The target is a HEAT repeat domain-containing protein from a Thorarchaeota archaeon: MVDELLREIKSEDQQVVLNAIDRLGILPDSDATSALTACLKDPRYMVRLFAAVQLGERKDPSAIPSLIESLHDSSLFVRQTAAGALENIGGPKALAAVKKAEAEGLLLDELPDGIILGPV

The starting binder is an antibody Fv: VH: QVQLQQSAAELARPGASVKMSCKASGYNFKIYFMHWIKQRPGQGLEWIGYILPVNGITEYNQKFRDKTTLTADKSSSTAYMQLSSLTSEDSAVYYCARGQDDDTYIDYWGQGTLVTVSA VL: QAVVTQESALTTSPGETVTLTCRSSTGAVTTSNGANWVQEKPDHLFTGLIGGTSTRVPGVPARFSGSLIGDKAALTITGAQTEDEAIYFCALKYNYRLVFGGGTKLTVL

Predicted structure:
């Protein structure tokens, strides 16, 4: 049931959240995309990472704006995952955003001067 | 219970390649990092790199970047490390070890795979 | 390239408190280095103890604690036991990559 999954993504137990994200990833409707997009704002980087994976696997273009925002996530792993998800969805807006992020060095493990993402 | 079962010892000649495995059980393989560590007699531990199986993200010690390839098969819960262009300096025991994330602990270790490179 | 330095050997006695240290060549160790501590017992038996400087791996005895002391990461064993005789490695994170120290052989007499 979608209502149970929506409660589970709010759990303090990371494993519960990640399992719920897996199940949301295979649901056929756009409500699942909205729930996964909300997970991109979770304070736990593993939750944000796993949501980006599932959004990319769903290939739903409606996730593109949120995944583009994730290209500036404080976690390198989330930034790299968002880029992969955007490439998997495809389209000129998604691919251009990935190219821009690469050119700015956002996907490198050592950030260029002047890039501010979050606390380090 | 968490277990990491590594593949059998390898005997190889210089210039060859070997591929070893680390089969995980007792946890969600996709969401934990898998580290690989080298131990030569008398030289302590060297970190080789890690892979995050859910999406294949890797990091390597630069010393090993041209030497090693890390992969993972989510369907079999198995991580792999391939060593190429073997030399006598590659003779060592190689461990896989699970990491929870990039800021926390490395907790469970495999039993090790001995690689012997002989002329 | 960063070098991580540990005492080569320490000796303690059952019931004593002993502290092992982990120094970075690049400066003071901070929480961003995510210090890890790993125990090696005979026949290559490795067990994780501490990560993220101070987080104990579940199931590790409470006598093991991790901290920062001065410029170093530290592993403290409060009330050492004979089975704690082992080699202890620390690892420090530098920009997503780990560097292990040389290991400390702890003898418990």
């Amino acid at each position: 049931m979608v209502d149970e999954l929506l409660r589970e993504i709010k759990s303090e137990d990371q494993q519960v959240v990640l399992n719920a994200i897996d199940r949301l990833g295979i649901l056929p409707d756009s409500d699942a995309t909205s729930a996964l997009t909300a997970c991109l704002k979770d304070p736990r980087y593993m939750v944000r990472l796993f949501a980006a994976v599932q959004l990319g696997e769903r290939k739903d273009p409606s996730a593109i704006p949120s995944l583009i925002e994730s290209l500036h996530d404080s976690s390198l792993f989330v930034r790299q995952t968002a880029a992969g998800a955007l490439e998997n969805i495809g389209g000129p807006k998604a691919l251009a955003a990935v190219k821009k992020a690469e050119a700015e060095g956002l996907l490198l493990d050592e950030l260029p001067d002047g890039i501010i993402l979050g606390p380090v | 219970q968490v277990q990491l079962q590594q593949s059998a010892a390898e005997l190889a000649r210089p210039g060859a390649s070997v591929k070893m495995s680390c089969k995980a059980s007792g946890y969600n393989f996709k969401i934990y990092f898998m580290h690989w560590i080298k131990q030569r007699p008398g030289q302590g531990l060297e970190w080789i790199g890690y892979i995050l199986p859910v999406n294949g993200i890797t990091e390597y010690n630069q010393k090993f970047r041209d030497k090693t390839t890390l992969t993972a098969d989510k369907s079999s819960s198995t991580a792999y490390m391939q060593l190429s262009s073997l030399t006598s300096e590659d003779s060592a025991v190689y461990y896989c070890a699970r990491g929870q994330d990039d800021d926390t602990y490395i907790d469970y270790w495999g039993q090790g795979t001995l690689v012997t490179v002989s002329a | 390239q960063a070098v991580v330095t540990q005492e080569s050997a320490l000796t303690t006695s059952p019931g004593e408190t002993v502290t092992l240290t982990c120094r970075s060549s690049t400066g003071a160790v901070t929480t961003s280095n995510g210090a890890n501590w790993v125990q090696e017992k005979p026949d290559h038996l490795f067990t994780g103890l501490i990560g993220g400087t101070s987080t104990r791996v579940p199931g590790v005895p409470a006598r093991f604690s991790g901290s920062l002391i001065g410029d170093k990461a530290a592993l403290t064993i409060t009330g050492a036991q004979t089975e704690d005789e082992a080699i202890y490695f620390c690892a420090l994170k530098y920009n997503y990559r780990l560097v292990f120290g040389g290991g400390t052989k702890l003898t418990v007499l």

The site is mostly helical, with a hydrophobic patch (L18, Y45, M46, L49, F50, V53, L76, F77), polar residues including Q15, N19 and D22, and a loop carrying D109. Binder residues are marked VH or VL and numbered sequentially along each chain; unmarked residues are the target's.

All structures and outcomes here are computed, and none has been measured. Each step is compared with the baseline, the best design so far.

## Step 1

Q: VH F33 rests on F77, and VH D101 grazes Y45. What do VH F33A and VH D101E do?

A: Predicted binding is weaker, so the baseline stays. VH E101 hydrogen-bonds to Y45, but VH A33 loses F77, probably the costlier change.

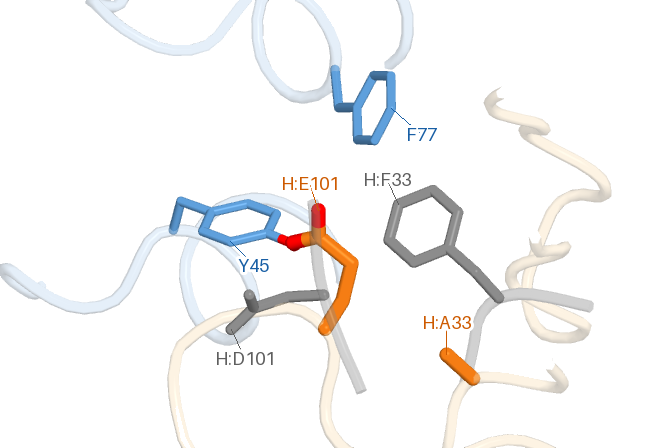
VH F33A and VH D101E near Y45 and F77, with old side chains gray, new ones orange and target residues blue. The close-ups each come from a single predicted structure, whose polar contacts are dashed; the text counts only contacts that most of the models share.

## Step 2

Q: VL Y96 lies against L76, F77 and D109, and VL R97 forms a salt bridge with D109. What follows from VL Y96L and VL R97T?

A: The pair weakens predicted binding and is dropped. The salt bridge goes, and VL L96 only brushes L76 and F77, perhaps too short to cover them.

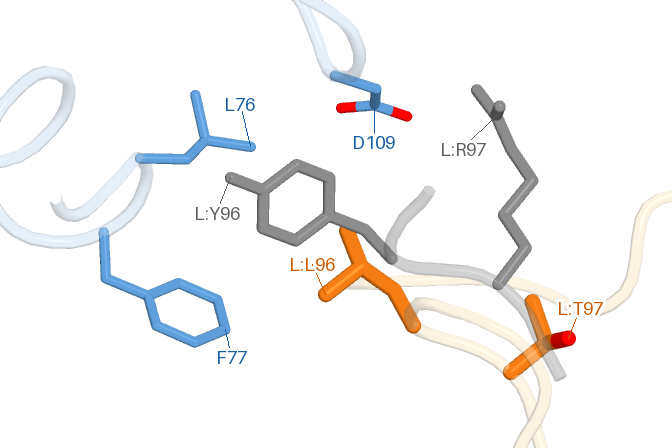
VL Y96L and VL R97T with L76, F77 and D109.

## Step 3

Q: VH N28 skims N19, and VL N95 touches E110. How do VH N28L and VL N95G fare?

A: The baseline holds, as predicted binding is weaker. VH L28 makes only glancing contact and VL G95 loses E110. Leucine may be poorly suited beside polar N19 and D22.

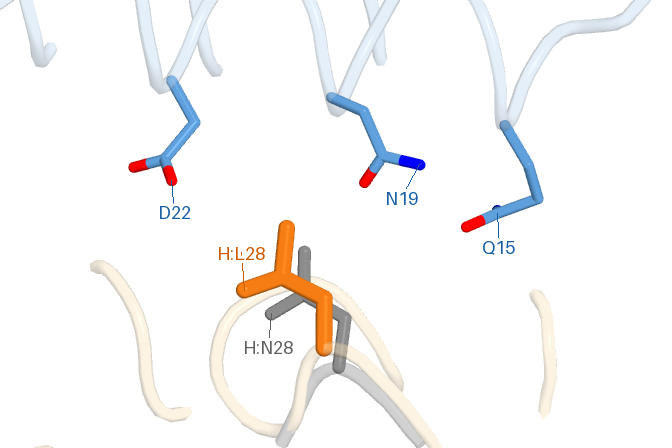
VH N28L with Q15, N19 and D22.

## Step 4

Q: VH Q100 has no lasting contact, while VH D102 hydrogen-bonds to Y45 and meets F77. What about VH Q100P and VH D102L?

A: Predicted binding is stronger, making this the baseline. VH L102 gives up a side-chain hydrogen bond but keeps its backbone bond to Y45 and its contact with F77. Leucine plausibly suits these rings better than a charge, and VH P100, near Q14 and M46, may stiffen CDR-H3.

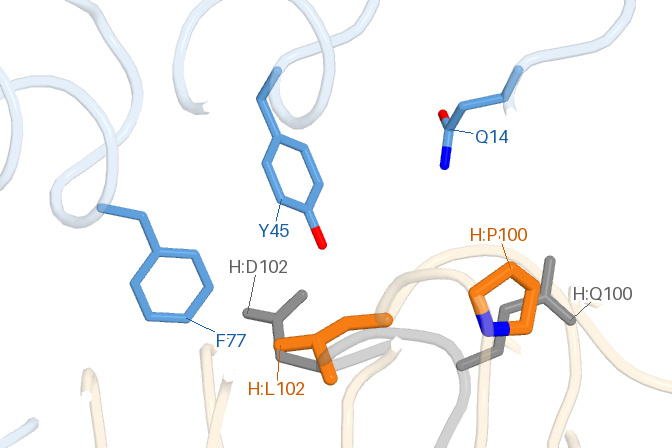
VH Q100P and VH D102L with Q14, Y45 and F77.

## Step 5

Q: VH Y32 hydrogen-bonds to Q15, and VH L52 sits against M46 and L49. What comes of VH Y32F and VH L52I?

A: Both are carried forward, with stronger predicted binding. VH F32 stays against Q15 without the hydrogen bond, and VH I52 shifts to F77. Enclosing that ring more fully may explain the gain.

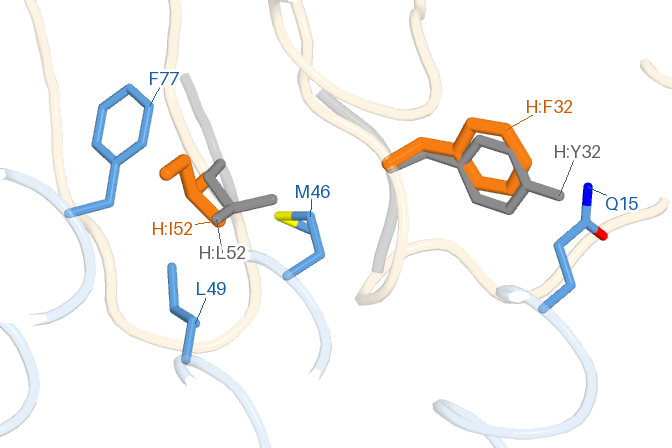
VH Y32F and VH L52I with Q15, M46, L49 and F77.

## Step 6

Q: VL N95 now lacks a stable contact, while VL Y96 covers L76 and F77 and hydrogen-bonds to the L76 backbone. What do VL N95Y and VL Y96R do?

A: Predicted binding is about the same, and the baseline stays. The pose shifts, VL Y95 reaches L111, and VL R96 forms a salt bridge with D109 while still covering L76 and F77. These gains may only offset the lost hydrogen bond.

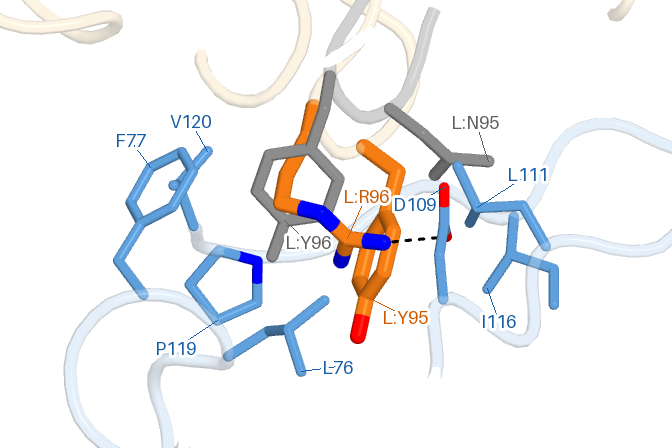
VL N95Y and VL Y96R with L76, F77, D109 and L111.

## Step 7

Q: VH P100 grazes Q14 and M46, and VH D101 leans on Y45. How do VH P100T and VH D101T fare?

A: Predicted binding is far weaker, so neither is kept. VH T100 loses contact, VH T101 moves to M46, and VH L102 loses its backbone bond to Y45, suggesting an altered loop shape.

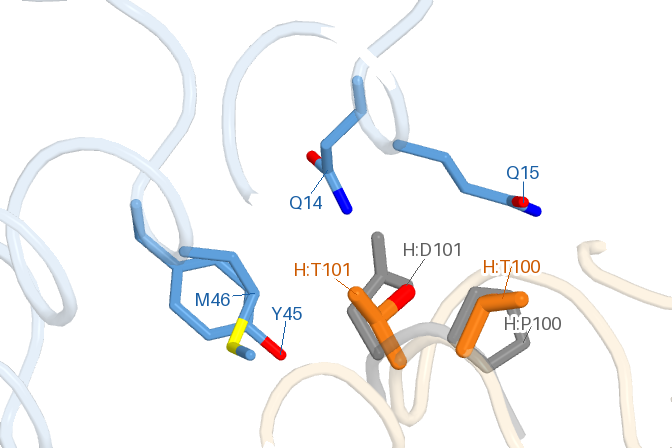
VH P100T and VH D101T with Q14, Y45 and M46.

## Step 8

Q: VH F33 touches M46 and F77, and VH I57 also meets F77. What follows from VH F33Y and VH I57Y?

A: The pair is set aside with much weaker predicted binding. VH Y33 hydrogen-bonds to Y45, and VH Y57 leaves F77 for Q80 and T81, bonding to the Q80 backbone. The new bonds may not repay uncovering F77 or burying a hydroxyl.

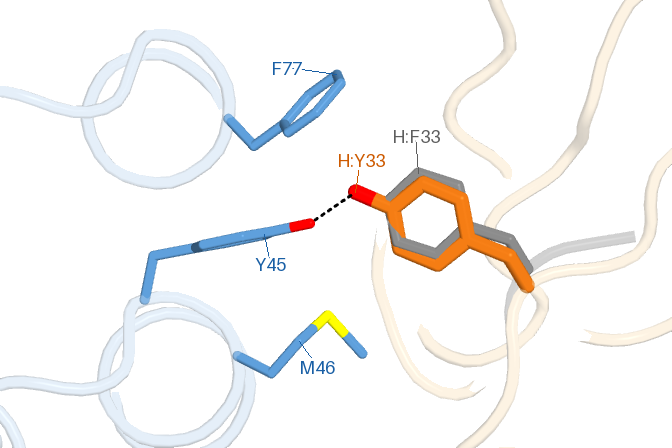
VH F33Y with Y45, M46 and F77.

## Step 9

Q: VH D101 rests on Y45, while VH L102 bonds to Y45 through its backbone and touches F77. What about VH D101S and VH L102I?

A: The baseline stands, since predicted binding is far weaker. VH S101 only skims the target, and VH I102 keeps the backbone bond but loses F77. Isoleucine's earlier branch may fit poorly here.

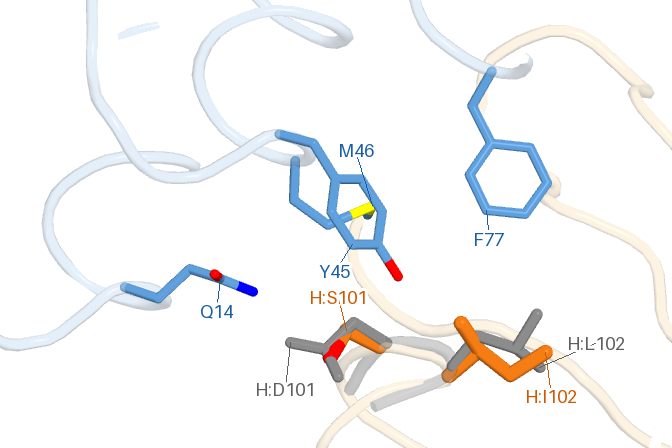
VH D101S and VH L102I with Y45, M46 and F77.

## Step 10

Q: VH I31 contacts Q15, L18 and F50, and VH F33 contacts M46 and F77. What comes of VH I31K and VH F33Y?

A: Predicted binding is much weaker, and both are dropped. VH K31 gains bonds to N19 and D22, and VH Y33 to Y45, but VH N28 loses its bond to N19 and VH L102 leaves F77. VH F33Y is suspect after step 8, though never tried alone.

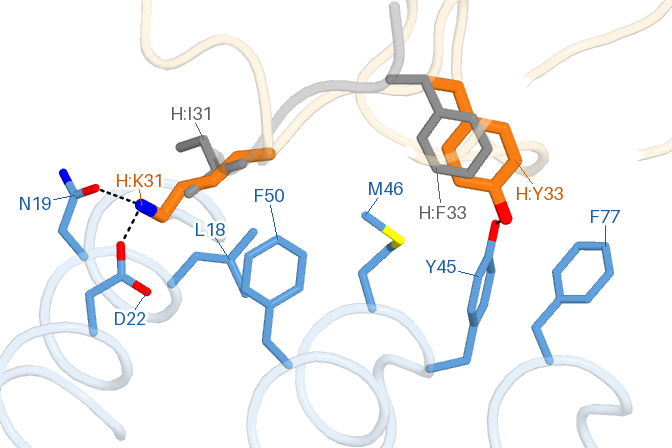
VH I31K and VH F33Y with N19, D22, Y45 and F77.

## Step 11

Q: VH Y50 lies against F77, and VL R97 pairs with D109. What do VH Y50F and VL R97I do?

A: Little changes in predicted binding, and the baseline remains. VH F50 keeps F77, while the salt bridge and the VL Y96 bond to L76 disappear. The bridge seems dispensable, pointing to VL Y96L as the likelier cost in step 2.

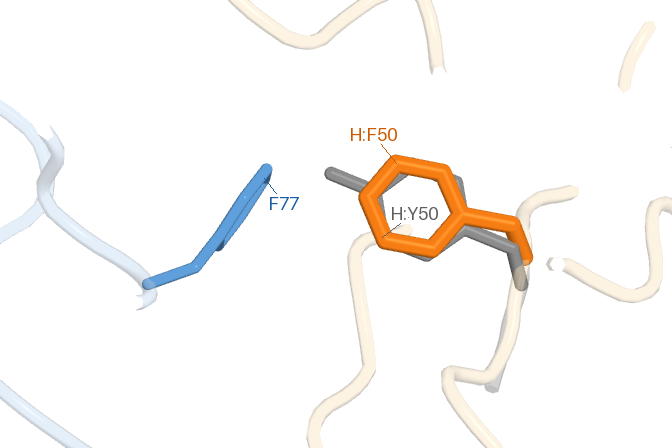
VH Y50F with F77.

## Step 12

Q: VH I52 touches F77, and VH D103 brushes Y45. How do VH I52L and VH D103P fare?

A: They make predicted binding far weaker and are discarded. VH L52 returns from F77 to M46 and L49, reversing the shift in step 5. VH P103 still brushes Y45, but may strain the loop.

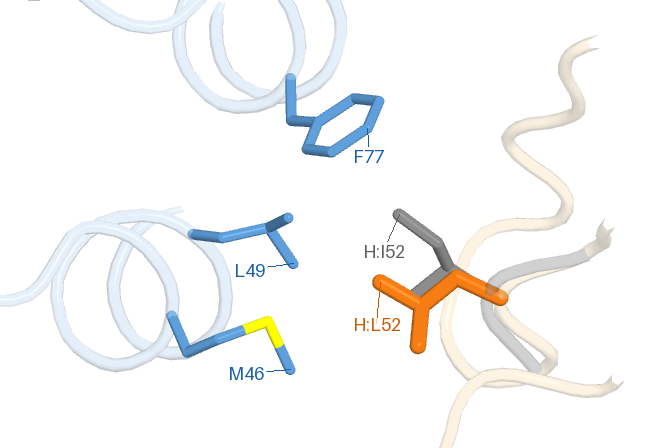
VH I52L with M46, L49 and F77.

## Step 13

Q: VH I31 meets Q15, L18 and F50, while VL K93 has no stable target contact. What follows from VH I31N and VL K93R?

A: Stronger predicted binding makes this the baseline. VH N31 retains those contacts and adds hydrogen bonds to Q15 and N19, so a small amide seems to suit this partly polar edge. VL R93 has no lasting contact, and its contribution is unknown.

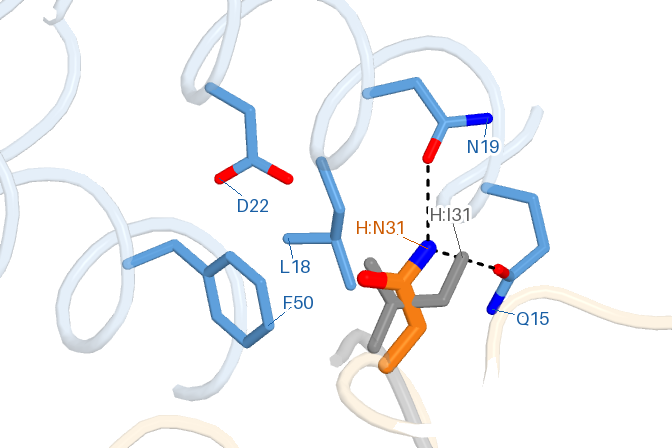
VH I31N with Q15, L18, N19 and F50.

## Step 14

Q: VH F32 rests on Q15, and VL N95 makes no lasting contact. What about VH F32L and VL N95F?

A: Predicted binding holds roughly level, leaving the baseline in place. VL F95 reaches L111, while VH L32 and VH N31 pack less against Q15. The effects may cancel.

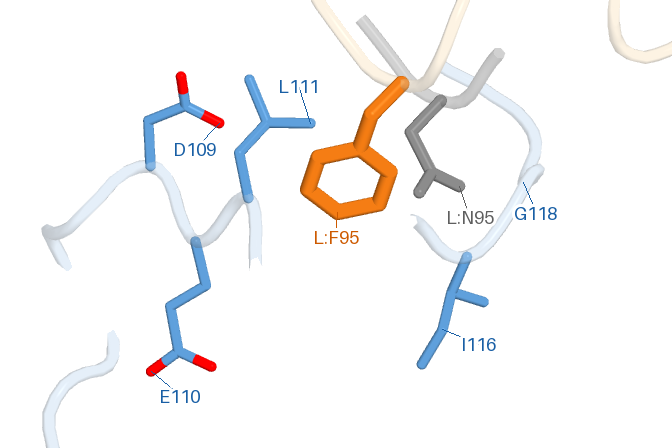
VL N95F with D109, E110 and L111.

## Step 15

Q: VH N31 hydrogen-bonds to Q15 and N19, and VL N95 remains unengaged. What comes of VH N31V and VL N95E?

A: Neither is kept, as predicted binding is weaker. VH V31 holds L18 and F50 but cannot make the amide's hydrogen bonds, the likely cost. VL E95 finds no partner.

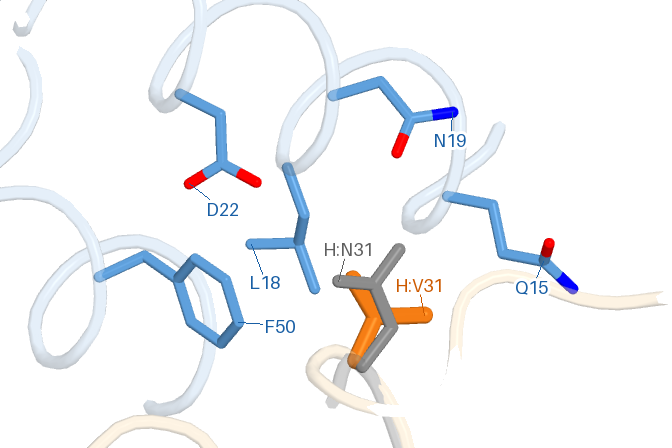
VH N31V with Q15, L18, N19 and F50.

## Step 16

Q: VH I52 touches L49 and F77, while VH L102 meets Y45 and F77. What do VH I52M and VH L102E do?

A: Predicted binding is far weaker, so the baseline stays. Both replacements keep these contacts, which alone cannot explain the drop. VH I57 slips off F77, and placing a charge against that ring may be costly.

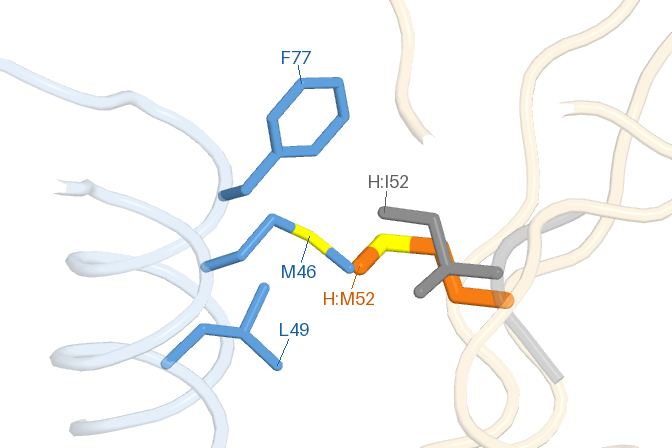
VH I52M with M46, L49 and F77.

## Step 17

Q: VH N31 hydrogen-bonds to Q15 and N19, and VL Y96 to the L76 backbone. How do VH N31R and VL Y96F fare?

A: Both are dropped, with much weaker predicted binding. VH R31 gains a salt bridge with D22 but loses Q15, VL F96 loses the backbone bond, and the pose shifts. As in step 10, VH N28 loses its bond to N19, so a long, positive side chain may crowd this edge.

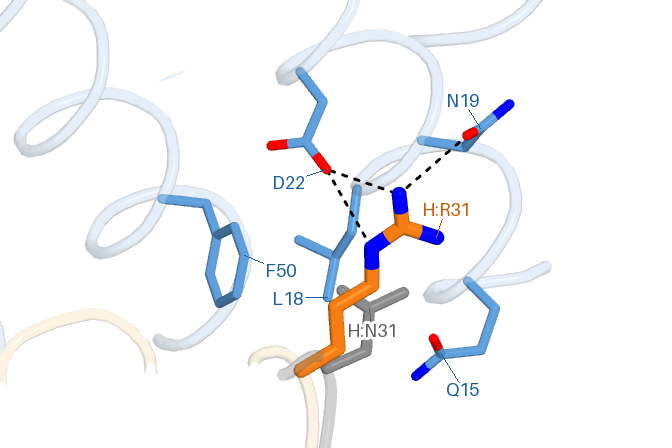
VH N31R with Q15, N19, D22 and F50.

## The resulting design

The best design comes from step 13 and carries VH I31N, VH Y32F, VH L52I, VH Q100P, VH D102L and VL K93R. Its predicted binding is far stronger than the starting design's, and its interface is modelled with confidence.

Its sequence is: VH: QVQLQQSAAELARPGASVKMSCKASGYNFKNFFMHWIKQRPGQGLEWIGYIIPVNGITEYNQKFRDKTTLTADKSSSTAYMQLSSLTSEDSAVYYCARGPDLDTYIDYWGQGTLVTVSA VL: QAVVTQESALTTSPGETVTLTCRSSTGAVTTSNGANWVQEKPDHLFTGLIGGTSTRVPGVPARFSGSLIGDKAALTITGAQTEDEAIYFCALRYNYRLVFGGGTKLTVL

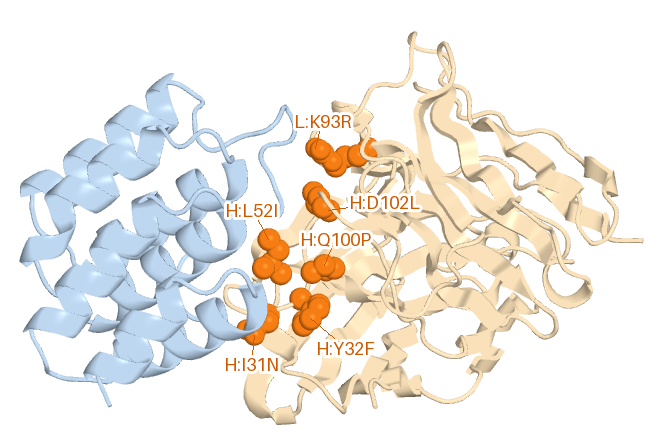
The final complex, with the target pale blue, the binder pale orange and changed side chains as orange spheres.

## What this target wants

Because replacements come in pairs, single-residue preferences are inferences. The predictions favor surrounding F77 with hydrophobic side chains: VH F33, VH I52, VH I57, VH L102 and an aromatic ring at VH 50. VL Y96 also covers L76 and F77, though arginine is tolerated there alongside VL N95Y.

At the polar edge, they favor VH N31 bonding to Q15 and N19, with VH N28 on N19 and VH K30 paired with D22. In CDR-H3, they favor VH P100 and VH D101, in a loop that holds the VH L102 backbone against Y45.

They disfavor alanine or tyrosine at VH 33, long positive side chains at VH 31, a negative charge at VH 102, and even leucine–isoleucine swaps at VH 52 and VH 102. Extra contacts around D109 and L111 bring no clear predicted gain, and new hydrogen bonds do not appear to compensate for uncovering F77.